Biochemist: What is the target, and how does the starting design sit on it?

The target, a DUF6625 family protein from Bacteroides fragilis: MNINTYKKMNKICLLEPYYGTFPNYFHLWIKSASLNPNIDFYIISDSFFPYELPPNIFLINMSLGEIKERLENAIGVSIKLPQPYKLCDYKPAYGLIFDDIVSKYDYWGWCDPDIIFGDLSLIFNKETLNEFDVIGGAGSMTIFKNTDFLKRCFLYTNPSIPSFSFDEIRCTSQSMIFDEWGAVNRTT

The starting minibinder: VRIFLLNLKEATQEQLVEVLQFLFPGIEVSEIQEVVQEAYEEYPDSDDPEDLFAQIFAELEARESR

Co-folded model of the target and the binder:
């Protein structure tokens, strides 16, 4: 077999910044993620984390303030991030915020803590990944091909699609649910 | 396995059984269905579905360990 064929496996990371008390079923989330060993999961938090992690799940110690600073440095403008729920508006920016992690992967994305994974190979397989650059179920879980364009696409306005601009989103403390409207509608 | 993602707040009993078959492949589907049905009967108003799922998962883990 050709070594170059072996090296062309698609590498996927899913990012979950979470702040506060983890759900009482979170060990189920961990179990379900562990059964998808070809995907790496990153939990980003500075909250109390009393779980043992399987080999494909990583804990990154980072404050909410550090997330804010990383995004502001990457885009050169200020943002509002007064509480953890506002993070849903910045999910489309995770490729910039966590570039040090994402740079090692062919696809990056987000997932929520209140979902349970089944067999992710049903959607994240060679056929689907070759056909689509953006794949997912809106706000609960979405991945993007790791390209400079897709990491920055949340900054662009598509005049054919009525939606809030990122400038409108970043200037309010209120969640505008950008993870369901902004990223998917702007990248298609 | 026929399902790749389950949102806990919107899951039907059938969808839950499908994901639980993936998580517990050594437990017969009829046994998983029984555990799910009994939990839903104990919590017929699913105002707090996380406790319902935690109870189901704990019972299935106990059965897996036998």
């Amino acid at each position: 077999m050709n070594i170059n064929t072996y090296k062309k496996m698609n590498k996927i990371c899913l990012l979950e910044p979470y702040y506060g008390t983890f759900p009482n079923y979170f060990h189920l989330w961990i179990k379900s993620a562990s059964l998808n060993p070809n995907i790496d999961f990153y939990i980003i938090s500075d909250s109390f984390f009393p779980y043992e992690l399987p080999p494909n799940i990583f804990l990154i110690n980072m404050s909410l303030g550090e997330i804010k600073e990383r995004l502001e440095n990457a885009i050169g403008v200020s943002i509002k991030l007064p509480q953890p729920y506002k993070l849903c508006d910045y999910k489309p920016a995770y490729g910039l915020i966590f570039d040090d992690i994402v740079s090692k992967y062919d696809y990056w994305g987000w997932c929520d803590p209140d979902i349970i994974f089944g067999d992710l190979s049903l959607i994240f397989n060679k056929e689907t990944l070759n056909e689509f650059d953006v794949i997912g179920g809106a706000g609960s879980m979405t991945i993007f091909k790791n390209t400079d364009f897709l990491k920055r696409c949340f900054l662009y306005t598509n005049p054919s699609i009525p939606s809030f601009s990122f400038d409108e989103i970043r200037c309010t403390s209120q969640s505008m649910i950008f993870d369901e409207w902004g990223a998917v509608n702007r990248t298609t | 396995v026929r399902i790749f993602l389950l949102n806990l707040k919107e899951a039907t009993q059938e969808q839950l059984v499908e994901v639980l078959q993936f998580l517990f492949p050594g437990i017969e589907v009829s046994e998983i269905q029984e555990v799910v049905q009994e939990a839903y009967e104990e919590y017929p108003d699913s105002d707090d579905p996380e406790d319902l799922f935690a109870q189901i998962f704990a019972e299935l883990e106990a059965r897996e360990s036998r």

Structural biologist: All structures and binding effects here are inferred by computation, not observed. Binder F4, L6 and L8 form backbone hydrogen bonds with target G118, I116 and D114, laying a strand along the target's own. Binder F22 and L23, on the first helix, cover a patch including target L28, S32 and L35. The third helix runs past target N24, Y25, H27 and K31.

Biochemist: Should the L23F variant be considered a downgrade from the start?

Structural biologist: Yes, a large predicted downgrade. The binder's leucine rests against target L28 and S32, whereas with phenylalanine no reliable binding arrangement emerges. The space probably suits a branched side chain better than a rigid ring.

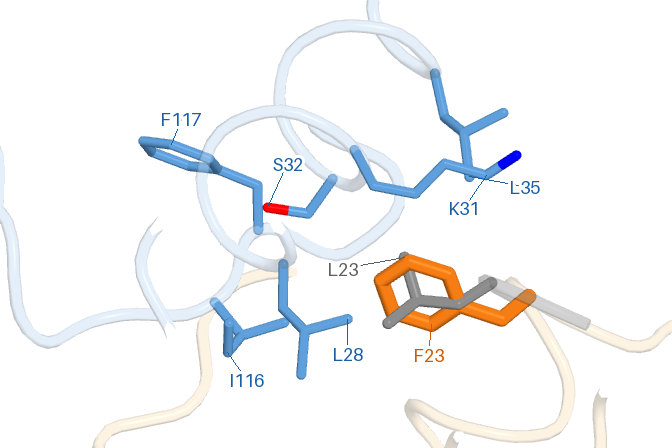
L23F near target L28, S32 and L35, with the old side chain gray, the new one orange and target residues blue. These views use one predicted model apiece and draw its polar contacts as dashes; the description keeps to bonds found in a majority of the models.

Biochemist: What verdict would you give F4L with E50K?

Structural biologist: Very unfavourable; predicted binding falls sharply. Binder F4 lies on target L120, L122, I123 and M141, and binder E50 on target Y25. The variant cannot be placed with confidence, so I can't separate the smaller hydrophobe from the charge reversal.

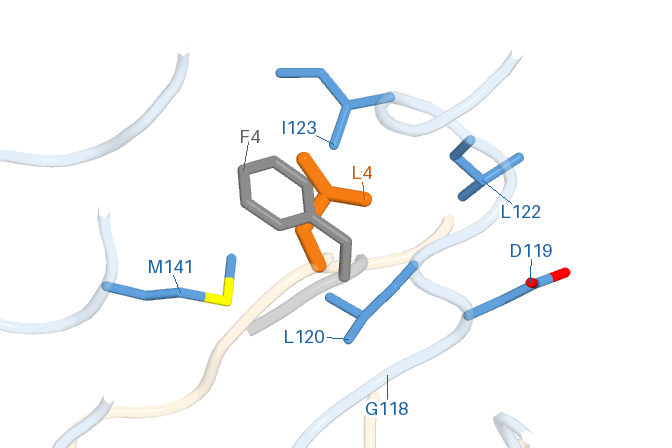
F4L near target L120, L122, I123 and M141.

Biochemist: If V1Q and L5P were made, would you call the result a stronger or weaker binder?

Structural biologist: Weaker, as modelled. Binder position 1 makes no lasting contact either way. Proline at 5 keeps target I115 and M141 but loses F117, and neighbouring binder F4 slips off target L120 and M141. Proline may fit this strand poorly, though it isn't tested alone.

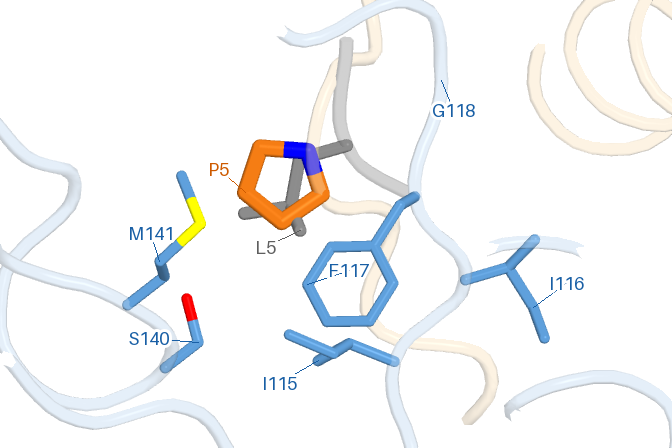
L5P near target I115, F117 and M141.

Biochemist: True or false: F22K with L23F would cost the binder some binding.

Structural biologist: True, much of its predicted binding is lost, and no dependable pose remains. Lysine puts a charge where the binder's ring covers target L35, G118 and D119. But L23F causes a large drop by itself, so this says little about lysine.

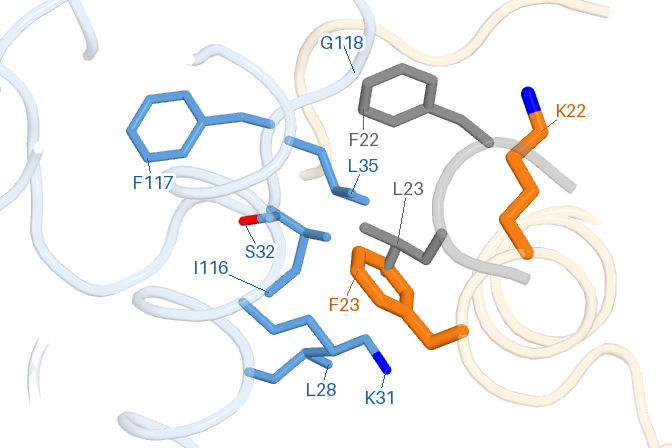
L23F and F22K near target L28, S32, L35 and G118.

Biochemist: Does F4P leave binding unchanged?

Structural biologist: Yes, essentially unchanged in the prediction. Proline keeps the backbone hydrogen bond to target G118 and still touches L122 and I123. It gives up target L120 and M141, and binder L5 loses target F117, so the large ring seems dispensable. The starting design remains the running best.

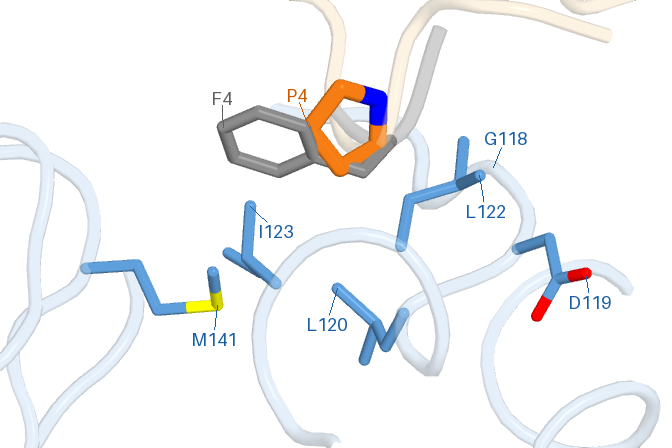
F4P near target G118, L122 and I123.

Biochemist: Would a variant with I3N, F22Y and E61L bind weaker than the running best, or stronger?

Structural biologist: Weaker, the prediction suggests. Binder positions 3 and 61 only graze the target to begin with. The tyrosine adds a hydrogen bond to the backbone of target L35, but binder V19 loses target I116, and binder L23 trades target L28 for L35. No single substitution can be blamed.

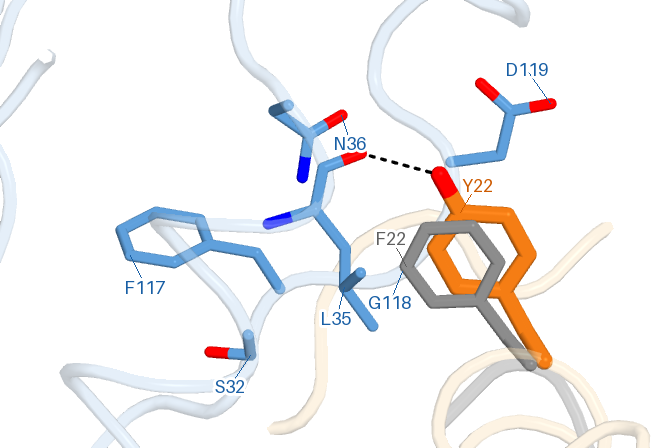
F22Y near target L35, G118 and D119.

Biochemist: Is V1T with N7D and F57M a downgrade from the running best?

Structural biologist: Yes, a computed downgrade. Binder F57 spans target H27, L28 and K31, while methionine reaches only L28. Threonine at 1 just brushes target L122, and aspartate at 7 loses the asparagine's faint contacts. Losing the broad aromatic face is a plausible cause, but it isn't isolated.

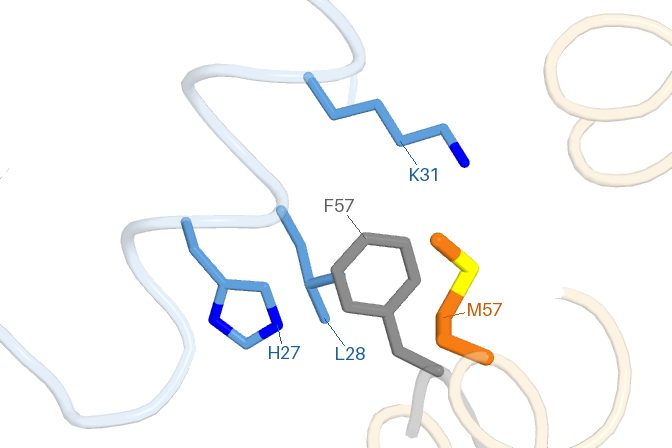
F57M near target H27, L28 and K31.

Biochemist: What is your verdict on F57Y?

Structural biologist: Favourable; predicted binding goes up, and this becomes the running best. Tyrosine keeps target H27 and L28 while releasing K31. Binder F53 now meets target Y25, and binder A54 meets target N24. The hydroxyl shows no hydrogen bond to the target, so I infer that the third helix seats better.

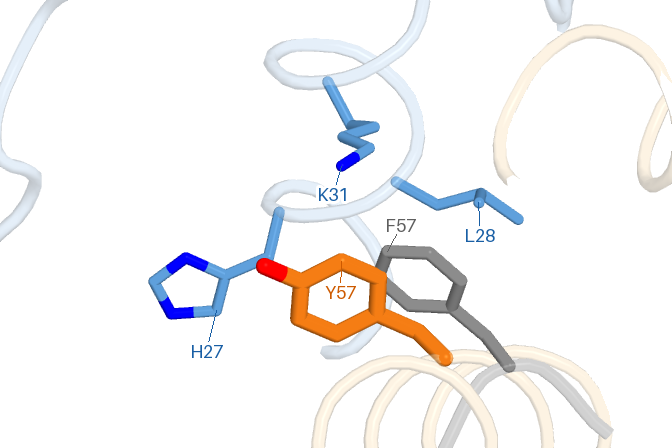
F57Y near target H27, L28 and K31.

Biochemist: With F22Y alone added, is the result stronger or weaker?

Structural biologist: Neither; it is modelled as comparable and isn't kept. The hydroxyl bonds to the backbone of target L35, but the ring stops packing on that residue, and binder V19 loses target I116. The gain and losses may cancel.

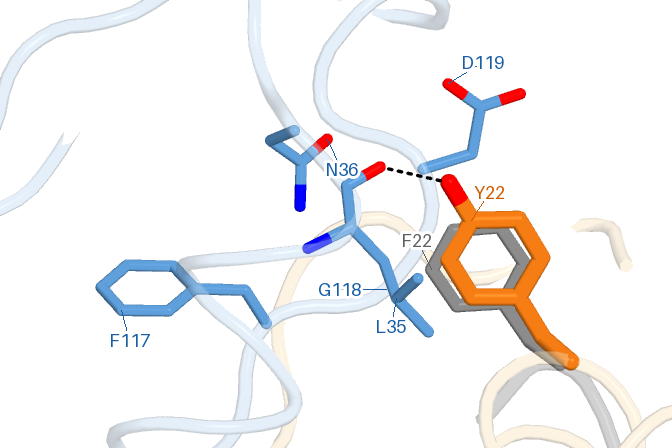
F22Y near target L35, G118 and D119.

Biochemist: True or false: L8K, D51H and E64Y together would cost binding.

Structural biologist: True, the predicted loss is large, with no trustworthy pose. Binder L8 nestles among target Y25, D114 and I116, binder D51 hydrogen bonds to target N24, and binder E64 forms a salt bridge with target K31. All three positions change chemistry at once, so any could be responsible.

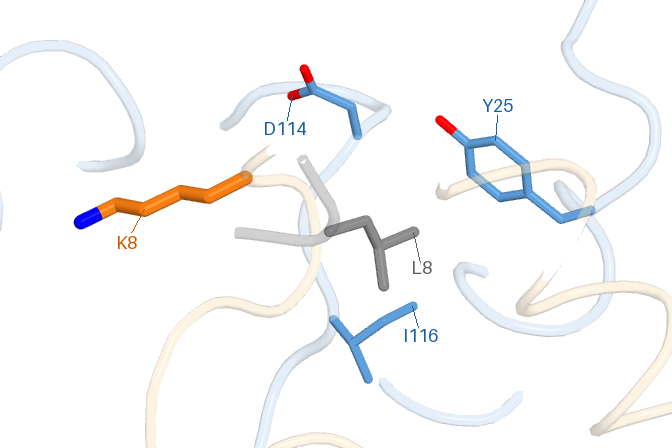
L8K, laid onto the earlier design's pose, near target Y25, D114 and I116.

Biochemist: Do L6M, K9G and D51N leave binding unchanged?

Structural biologist: No, computed binding goes far down. Methionine keeps the backbone bond to target I116 and adds packing there, while glycine loses a marginal contact with target D114. Asparagine at 51 no longer bonds to target N24, and binder E50 lets go of target P23 and N24. That end of the third helix may have lost its anchor, although glycine could also loosen the binder's loop.

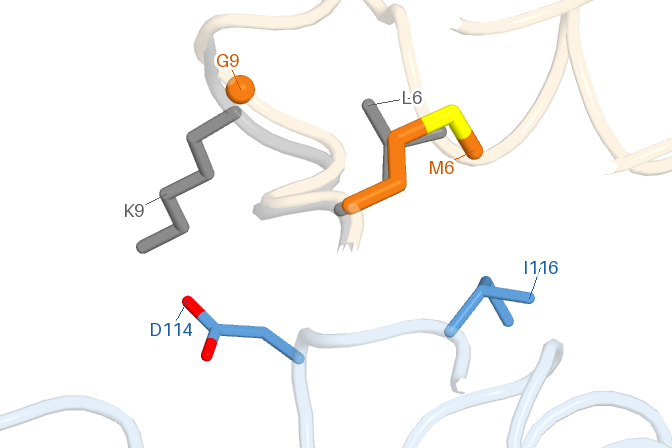
L6M and K9G near target D114 and I116.

Biochemist: Would L5G with L20M bind weaker or stronger?

Structural biologist: Much weaker, by prediction, and the pose becomes uncertain. Glycine removes the side chain that covers target I115, F117 and M141, and makes the strand more flexible. Binder L20 hardly reaches target L28, so I suspect the glycine, though methionine might disturb the binder's own packing.

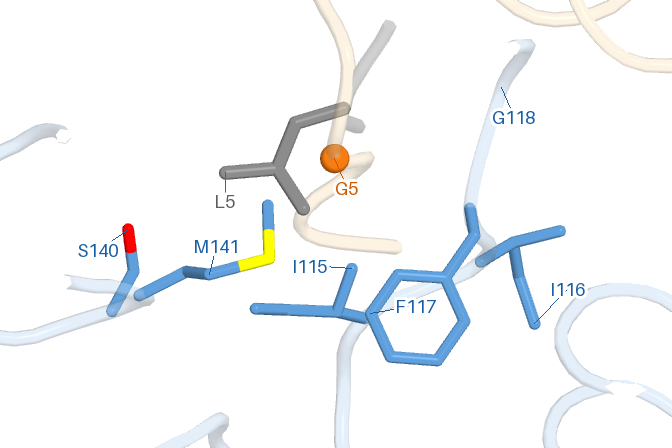
L5G near target I115, F117 and M141.

Biochemist: Should F4P with L5W be considered a downgrade?

Structural biologist: No, a predicted upgrade, and the new running best. Tryptophan retains the leucine's partners and extends to target L120 and S140, while proline again gives up target L120 and M141. Binder E61 also gains a salt bridge to target K31. Since F4P alone was neutral earlier, the indole filling this hydrophobic patch is the likelier cause.

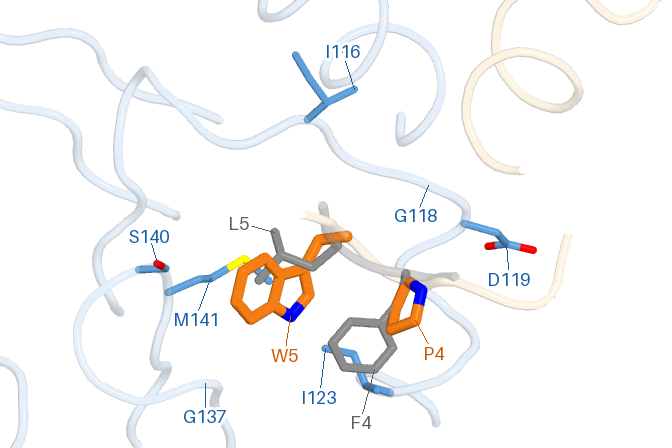
L5W and F4P near target G118, I123, S140 and M141.

Biochemist: What verdict would you give L23Y with E61Q?

Structural biologist: Strongly unfavourable in the model. Tyrosine leaves target L28, reaches I116 and hydrogen bonds to the backbone of F117. Meanwhile binder L8 loses target Y25 and D114, including its backbone bond. As with L23F, a ring may be too bulky here, but glutamine at 61 also forfeits the salt bridge to target K31.

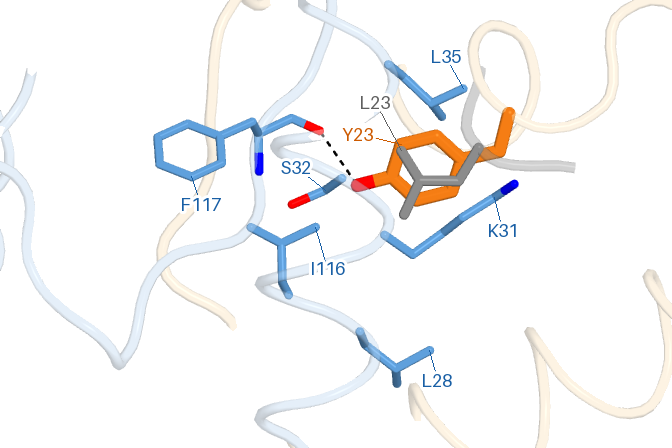
L23Y near target S32, L35, I116 and F117.

Biochemist: If N7D, F24W and S46P were made, would the binder be stronger or weaker?

Structural biologist: Stronger, as computed, so all three enter the running best. Tryptophan at 24 adds target L28 to the phenylalanine's contact with K31. Aspartate at 7 packs on target I115, despite sitting near the like charge of D114, and position 46 stays off the interface. Binder W5 now reaches target I123 and G136 and hydrogen bonds to S140. Better aromatic packing may outweigh the repulsion, but the credit can't be divided.

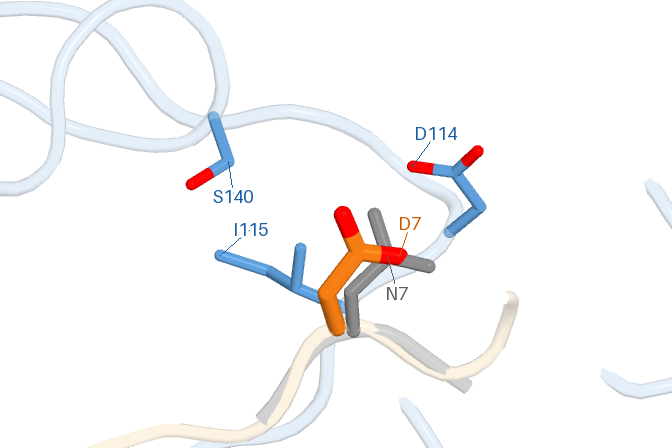
N7D near target D114, I115 and S140.

Biochemist: True or false: V19L with Y57F would cost binding.

Structural biologist: True, predicted binding drops. Leucine at 19 extends from target I116 to F117 and G118, and phenylalanine at 57 regains target K31. Yet binder W5 loses target G136 and its hydrogen bond to S140. The leucine may crowd the strand, and the reversal at 57 undoes an earlier gain, so either could contribute.

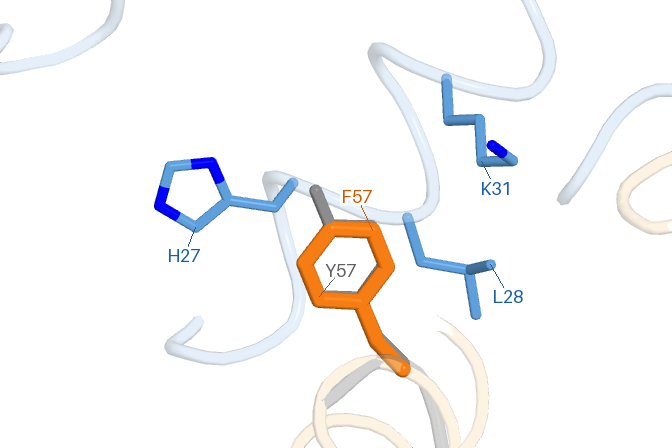
Y57F near target H27, L28 and K31.

Biochemist: Which design comes out best overall?

Structural biologist: The one carrying F4P, L5W, N7D, F24W, S46P and F57Y. It is predicted to bind far better than the start, with a confidently modelled interface.

Its sequence: VRIPWLDLKEATQEQLVEVLQFLWPGIEVSEIQEVVQEAYEEYPDPDDPEDLFAQIYAELEARESR

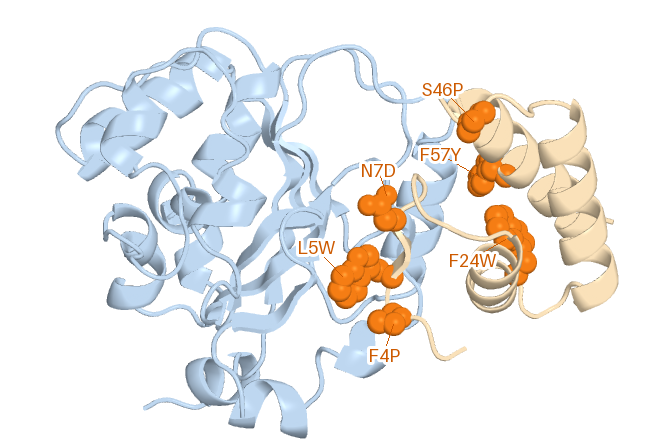
The whole final complex, with the target pale blue, the binder pale orange and side chains that differ from the start as orange spheres.

Biochemist: So what does this target want from a binder?

Structural biologist: The predictions favour backbone pairing from binder positions 4, 6 and 8 to target G118, I116 and D114. Proline suffices at 4, while 5 appears to want a large hydrophobe, best tryptophan, over target I115, F117 and M141. They favour leucine at 23 by target S32 and L35, either phenylalanine or tyrosine at 22, and tyrosine at 57 on target H27 and L28.

On evidence from combined substitutions only, they also favour leucine at 8, valine at 19, tryptophan at 24, and acidic residues at 50 and 51 near target N24 and at 61 and 64 facing target K31. They argue against rings at 23 and, less directly, glycine or proline at 5. An added hydrogen bond or contact is not enough if the strand loses its hold in exchange.